# An antibody Fv against bis(5'-nucleosyl)-tetraphosphatase

The target is bis(5'-nucleosyl)-tetraphosphatase (asymmetrical) from candidate-phyla bacteria: MQYSYGIIPFLKEKSGYNVLLVQHIGGHWSFPKGRMEPQETPLQTAKREVFEETGLTDITVFPNVYFDHYYSFFDREGGLINKRVGFFVGEVYDDTVVLQKAELRNFCWKSVENALRLLTFESDKNILQKAYVHFVKH

The starting Fv, numbered sequentially along each chain: VH: EVQLVESGGGLVQPGGSLRLSCAASEFTISSYRMSWVRQAPGKGLEWVSVIYRNGRARYADSVKGRFTISRDSSKNTLYLQMNSLRAEDTAVYYCARVMGYSSFGYWGQGTLVTVSS VL: DIQMTQPPSPLFASVGDRVTITCRASQSINNALAWYQQKPGKAPKLLIYKASNLQSGVPSRFSGSGSETEFTLTISSLQPDDFATYYCQQFFDRPLTFGQGTKVEIK

Predicted starting complex, target first:
Amino acid sequence: MQYSYGIIPFLKEKSGYNVLLVQHIGGHWSFPKGRMEPQETPLQTAKREVFEETGLTDITVFPNVYFDHYYSFFDREGGLINKRVGFFVGEVYDDTVVLQKAELRNFCWKSVENALRLLTFESDKNILQKAYVHFVKH
Amino acid sequence: EVQLVESGGGLVQPGGSLRLSCAASEFTISSYRMSWVRQAPGKGLEWVSVIYRNGRARYADSVKGRFTISRDSSKNTLYLQMNSLRAEDTAVYYCARVMGYSSFGYWGQGTLVTVSS
Amino acid sequence: DIQMTQPPSPLFASVGDRVTITCRASQSINNALAWYQQKPGKAPKLLIYKASNLQSGVPSRFSGSGSETEFTLTISSLQPDDFATYYCQQFFDRPLTFGQGTKVEIK
């Protein structure tokens, strides 16, 4: 089982909230995330990967609010890989992004409505909807 | 050139209040994150507070509930309201402009706050 | 909170020496580290951000290295202007925290 963790970063604006989306080199839009390293907790992984990919720090994370999904694929050698991808919900206070150019080609801040249109995968759209409901209740 | 000039420091008794000001020039203060950082005499640096571009504020635990960071865009000035002062608040207080990576790229000269009976 | 530890002060050196100052974080901070120089009666000055990036206007004799938990500031050939106290600061997580400082004094 491979584990990846990230943070769905919400930024408060005068008229609501925006969320950060990143565009992978391959063209798909998603949230910032990455693979867990040995000795890390899921939250440590999420914070590190969001920092590495986007430069974002100073994130208030809701440690008990977490959404995930699972999928499987075959690697280049024909081995079955099971993967869990999980997202924490976080609030950020600064919108400055410095992309990790090796893996990402673009980023944007979007309203939840527009982010739902831009996200490539249905699983990410479902997670965003759940995350937003939890975020605005607090 | 970018300049930050603090004022309002002085001698105050424990339990007292003091308001620090930081006048900014050559940039619009509301366009950047701004912070207060303090340094007790002969000691190291301690982050105190930050105000974000959207006006939200965060504080070190040691000052939460006692200090309030604010700004006045019309005067291009940052403020730190300090209430219920304690001896351990004695320090030089610097205002600083926060860089894109939460480091402090521009600092004022500092203003000394002494809390003593 | 993330604790930042620097070697005890003072560190004695002569003009022309290669000086290294270390900084250790209590947990991994990736490369979210800055270095500052401070002279008596003056505000700190940013030297290095993101562990190894030289701030504009800082002499090239200053360099930074390291990642995760171990970081080094190096002055390749100490100049008279470099006798000062040096602080590391992490910006990976709040609260933002500084090392206690390392004073570089004339030998």

All structures and binding changes here are computed predictions, not measurements.

## CDR-H1, CDR-H2 and CDR-L3

Should I expect arginine in place of VH Tyr52, with threonine in place of VL Phe92, to boost predicted binding? No, expect a steep decline. Tyr52 hydrogen-bonds to target Asp58 and rests against Asp58 and Tyr93, while Phe92 covers target Lys47, Arg48 and Phe51. The variant has no reliable docked structure. Losing either ring could be responsible.

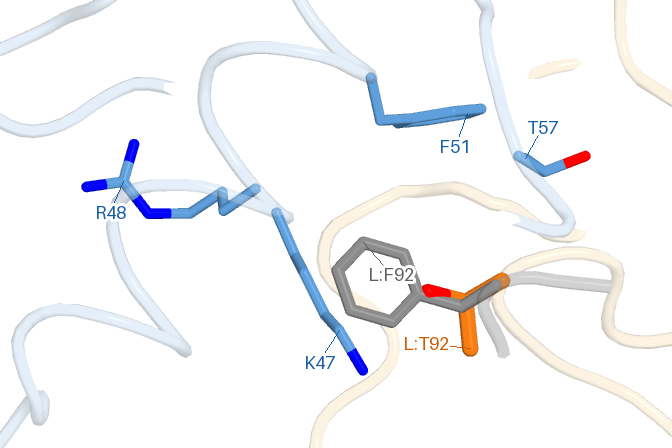
Threonine in place of VL Phe92, with the old side chain gray, the new one orange, and target Lys47, Arg48, Phe51 and Thr57 blue. Throughout, dashed lines are the polar contacts of just the one model drawn; the text follows the consensus of the predictions, so the two can differ.

Could you check whether histidine in place of VH Arg53, with tyrosine in place of VH Arg58, gives the target a stronger predicted partner than the template, the best design so far? No, a far weaker one. Arg53 forms salt bridges with target Asp94 and Asp95, whereas histidine only leans on Tyr93. Tyrosine keeps Arg58's hydrogen bond to target Thr60 but loses Tyr93, and VH Arg33 shifts from target Asp94 to Asp58. Removing positive charge probably suits this acidic surface poorly.

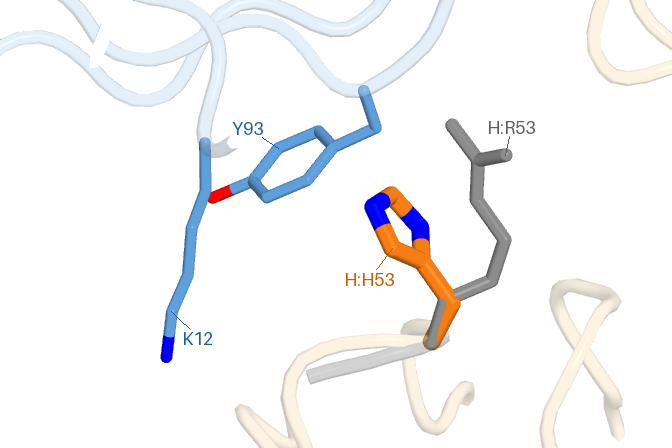
Histidine in place of VH Arg53 near target Lys12 and Tyr93, with the old binder overlaid on the new pose.

Is predicted binding lower or higher with tyrosine in place of VH Arg33? Much lower. Arg33 lies against target Asp94 and pairs with its charge, which a neutral ring cannot do. This single swap leaves no trustworthy pose, suggesting that the arginine is an anchor.

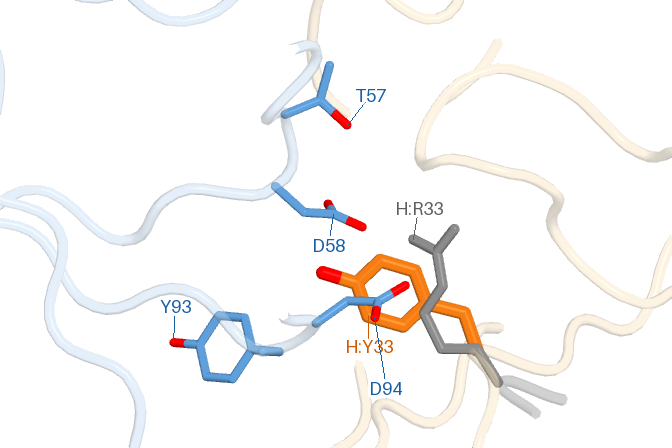
Tyrosine in place of VH Arg33, with target Thr57, Asp58, Tyr93 and Asp94.

Is the target predicted to be bound less tightly with leucine in place of VH Tyr52 and valine in place of VH Arg56? Yes, far less tightly. Leucine lacks a hydroxyl for target Asp58, and valine cannot reproduce Arg56's salt bridge to target Glu91. Both original residues also touch target Tyr93. With no dependable pose, these explanations remain inferences.

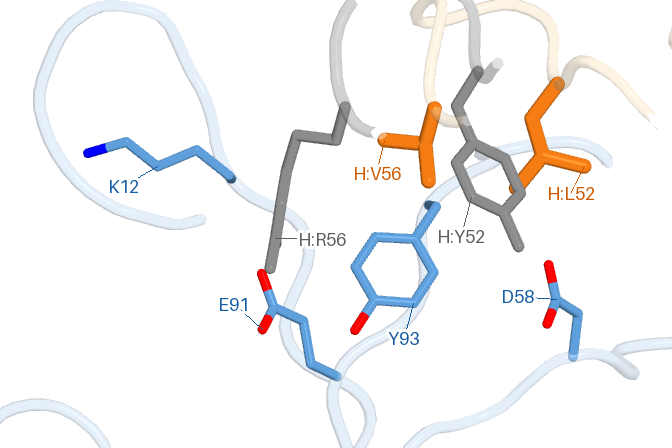
Leucine in place of VH Tyr52 and valine in place of VH Arg56, with target Asp58, Glu91 and Tyr93.

Should I expect asparagine in place of VH Arg53, with leucine in place of VH Asn54, to boost predicted binding? No, expect a decline. Position 53 gives up its salt bridges and only grazes target Asp94, Asp95 and Thr96. Leucine reaches target Leu11, where Asn54 merely brushed Lys12, but that nonpolar contact apparently cannot make up the loss.

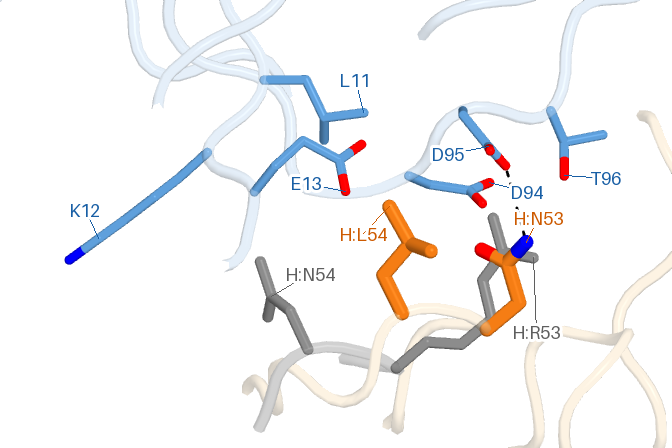
Asparagine in place of VH Arg53 and leucine in place of VH Asn54, with target Leu11, Lys12, Asp94, Asp95 and Thr96.

## CDR-H3 and CDR-H2

Does glutamate in place of VH Gly100 give the target a stronger predicted partner? Yes, a stronger one, and this variant becomes the template. Glycine hardly reaches target Thr96, while glutamate settles against Thr96 and Val98. No salt bridge appears, so the benefit may come from filling space rather than from charge.

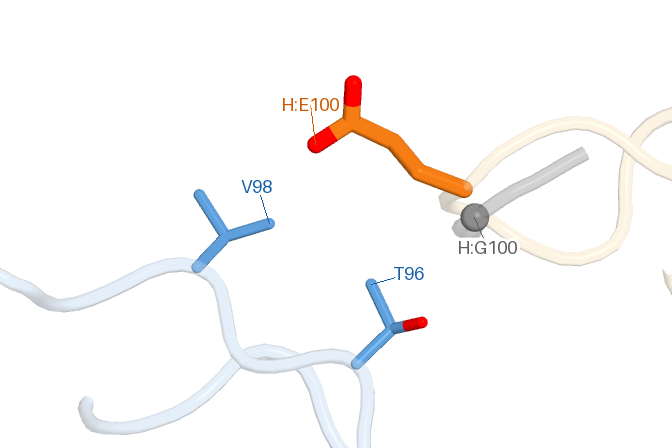
Glutamate in place of VH Gly100, with target Thr96 and Val98.

Is predicted binding lower or higher with glutamine in place of VH Arg53 and aspartate in place of VH Arg56? Much lower. Glutamine offers just a hydrogen bond to target Asp94 where arginine paired with both Asp94 and Asp95. Aspartate puts a negative charge beside target Glu91, probably turning attraction into repulsion. VH Glu100 also loses target Val98.

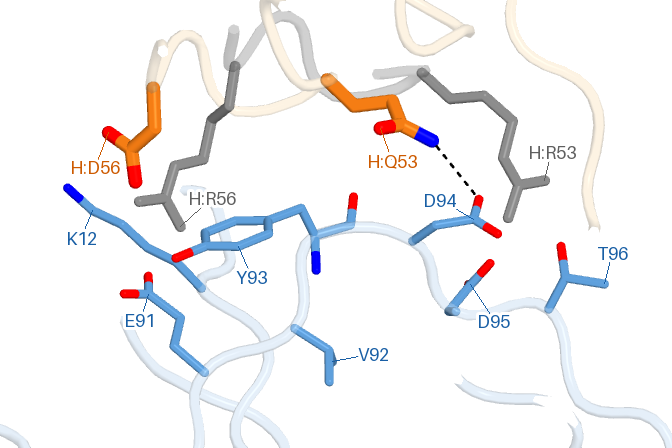
Glutamine in place of VH Arg53 and aspartate in place of VH Arg56, with target Glu91, Tyr93, Asp94 and Asp95.

## The VL loops

Is the target predicted to be bound less tightly with tyrosine in place of VL Asn30 and histidine in place of VL Gln55? No, more tightly, and both swaps enter the template. Tyrosine keeps asparagine's contact with target Phe51 and hydrogen bond to Glu52, and covers more of this helix, including Arg48. Position 55 has no lasting target contact before or after, so tyrosine is the likelier cause, though it is not tested alone.

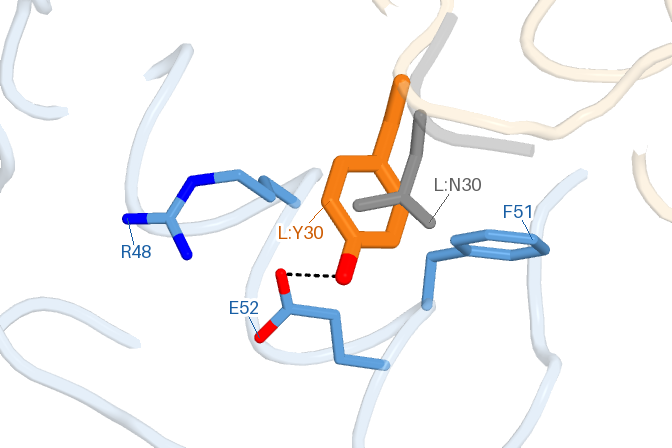
Tyrosine in place of VL Asn30, with target Arg48, Phe51 and Glu52.

Should I expect methionine in place of VL Arg94 to boost predicted binding? Yes, a boost is likely, and the template takes it up. Methionine still lies against target Asp58 but gives up the salt bridge. Meanwhile VH Arg58 closes in on Asp58, and VH Asn54 gains a hydrogen bond to the backbone of target Tyr93. Perhaps a neutral side chain relieves crowding between arginines around one aspartate.

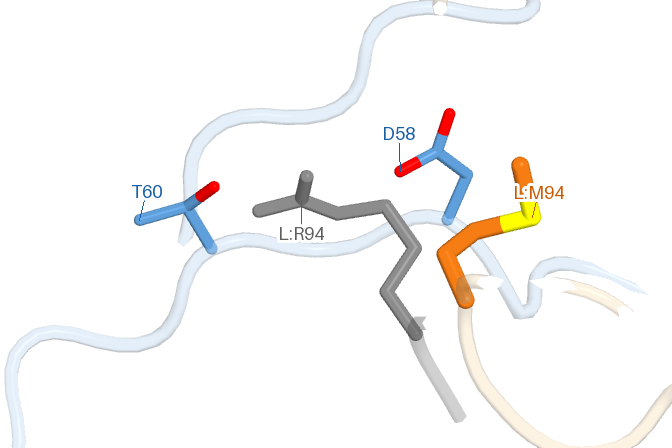
Methionine in place of VL Arg94, with target Asp58 and Thr60.

## Around VH position 54

Could you check whether aspartate in place of VH Asn54 makes a stronger predicted partner than the template? No, a far weaker one. The hydrogen bond to target Tyr93's backbone disappears, plausibly because aspartate has no amide to donate it and brings negative charge to an acidic region. VH Arg33 also loses its salt bridge to target Asp94, although VH Arg53 gains one.

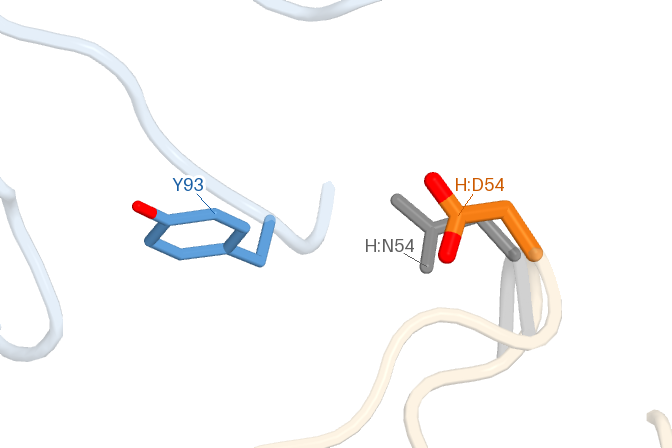
Aspartate in place of VH Asn54 near target Tyr93, with the old binder overlaid on the new pose.

Is predicted binding lower or higher with glycine in place of VH Asn54 and proline in place of VL Phe92? Lower. Glycine forfeits the bond to target Tyr93. Proline gains a backbone-to-backbone hydrogen bond with target Asp58 but abandons Lys47, Arg48 and Phe51. Either loss could account for the drop.

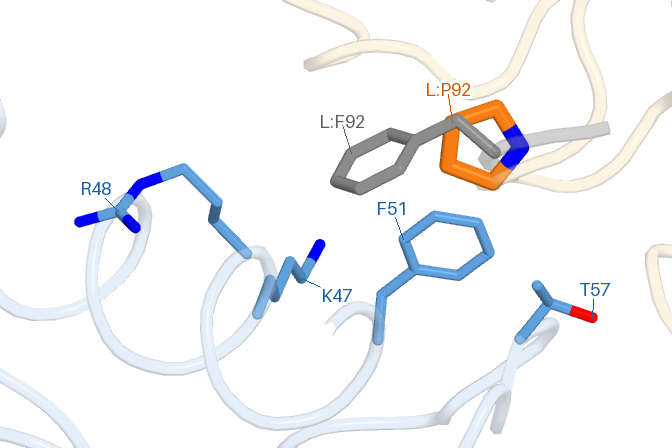
Proline in place of VL Phe92, with target Lys47, Arg48, Phe51 and Thr57.

## The central loops of VH and VL

Is the target predicted to be bound less tightly with phenylalanine in place of VH Tyr101? No, about equally tightly, so the template keeps tyrosine. The ring stays on target Val98 while losing touch with Phe51, suggesting that the hydroxyl adds little.

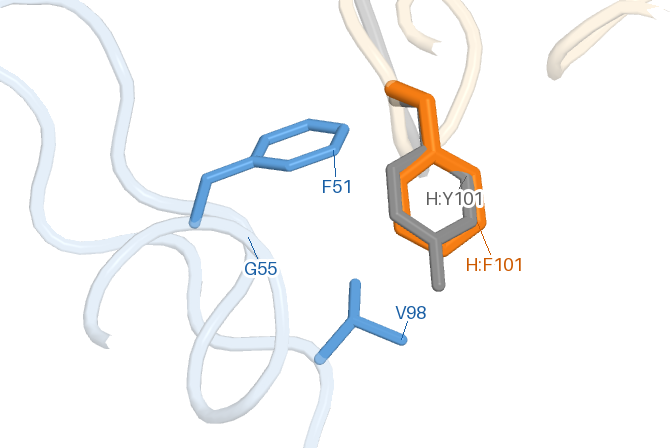
Phenylalanine in place of VH Tyr101, with target Phe51, Gly55 and Val98.

Should I expect lysine in place of VH Tyr52, with glutamine in place of VL Phe92, to boost predicted binding? No, expect a sharp decline. Tyr52 now spans target Asp58, Tyr93 and Asp94, and Phe92 covers the helix. With flexible polar side chains at both positions, no convincing complex emerges. Lysine's charge might suit the aspartates, but it does not rescue this pair.

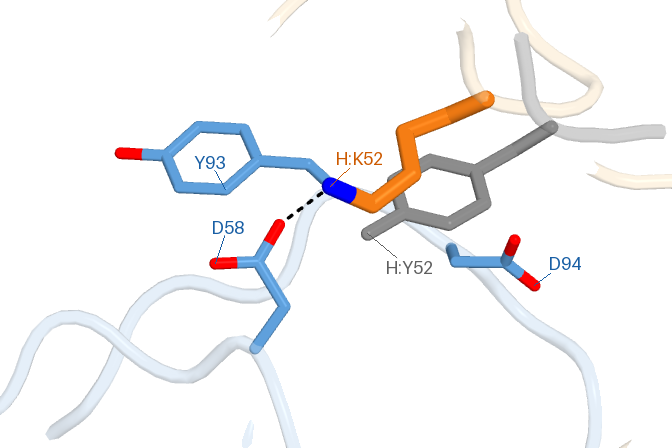
Lysine in place of VH Tyr52, with target Asp58, Tyr93 and Asp94.

Does leucine in place of VH Tyr52, with alanine in place of VH Arg58, give the target a stronger predicted partner? No, a far weaker one. Both original residues press against target Asp58 and Tyr93, with Tyr52 hydrogen-bonding to the aspartate and Arg58 balancing its charge. The smaller, nonpolar replacements can supply neither polar interaction, and the pose is uncertain.

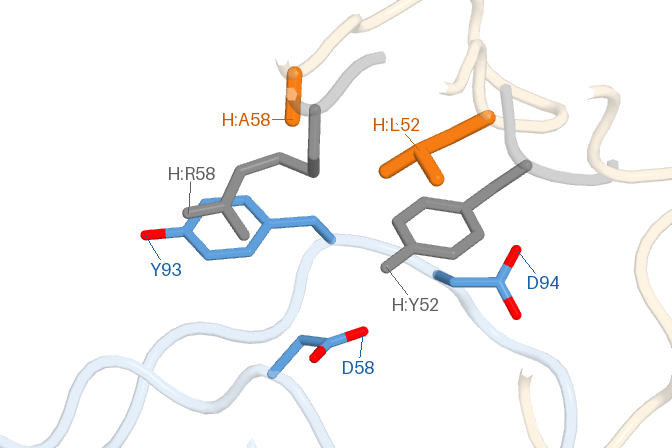
Leucine in place of VH Tyr52 and alanine in place of VH Arg58, with target Asp58, Tyr93 and Asp94.

Is predicted binding lower or higher with phenylalanine in place of VH Ser102 and glutamate in place of VL Asp93? Higher, and both swaps are kept. Serine only skims target Thr57, whereas phenylalanine sits against it. VL Phe91 adds a backbone hydrogen bond to Thr57, and VL Met94 reaches it too. Glutamate loses aspartate's salt bridge to target Lys47, so enclosing Thr57 is the more plausible benefit, though neither swap is isolated.

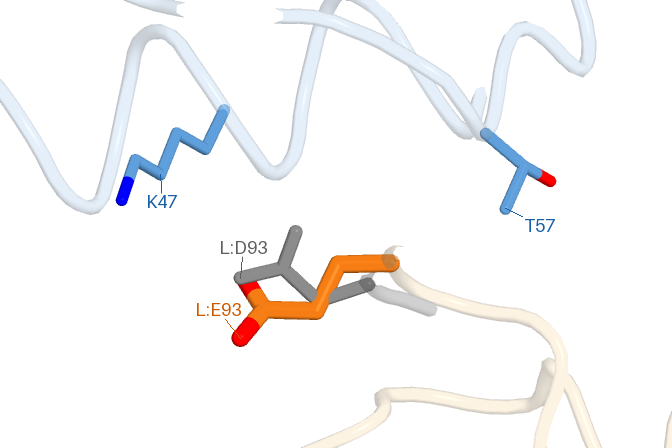
Glutamate in place of VL Asp93, with target Lys47 and Thr57.

## The whole interface

The best design carries VH Glu100 and Phe102 with VL Tyr30, His55, Glu93 and Met94. It has a confidently modelled interface and is predicted to bind far better than the start.

Its sequences are: VH: EVQLVESGGGLVQPGGSLRLSCAASEFTISSYRMSWVRQAPGKGLEWVSVIYRNGRARYADSVKGRFTISRDSSKNTLYLQMNSLRAEDTAVYYCARVMEYFSFGYWGQGTLVTVSS VL: DIQMTQPPSPLFASVGDRVTITCRASQSIYNALAWYQQKPGKAPKLLIYKASNLHSGVPSRFSGSGSETEFTLTISSLQPDDFATYYCQQFFEMPLTFGQGTKVEIK

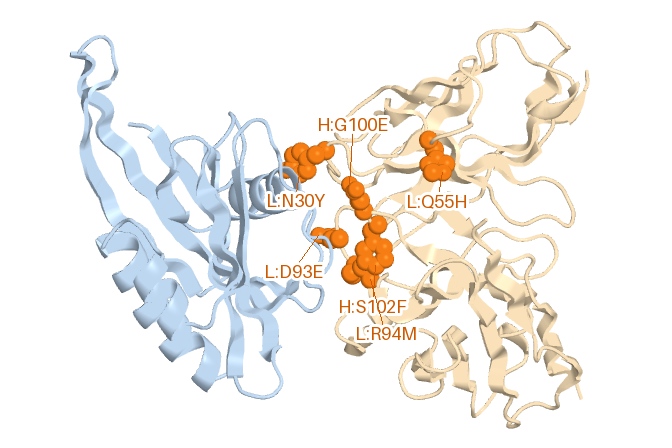
The final complex, with the target pale blue, the binder pale orange, and side chains that differ from the start as orange spheres.

The predictions favor positive charge facing the target's acidic residues: VH Arg33 at Asp94, Arg53 at Asp95 and Arg58 at Asp58. Beside them, they favor VH Tyr52 across target Asp58, Tyr93 and Asp94, and the neutral amide of VH Asn54 at Tyr93's backbone. Tyr52, Arg53 and Arg58 are only replaced alongside other swaps, so their individual importance is inferred.

Elsewhere they favor broad packing: VL Tyr30, Phe91 and Phe92 along the target helix bearing Lys47, Arg48 and Phe51, VH Phe102 and VL Met94 around target Thr57, and either tyrosine or phenylalanine at VH 101 against target Val98. Glutamate is preferred to glycine at VH 100, although its contacts do not persist in the final model.

They argue against removing those VH arginines, putting acids at VH 54 or 56, or stripping the rings from VH 52 and VL 92. Not every salt bridge needs keeping, however, since VL 94 fares better with methionine than with arginine.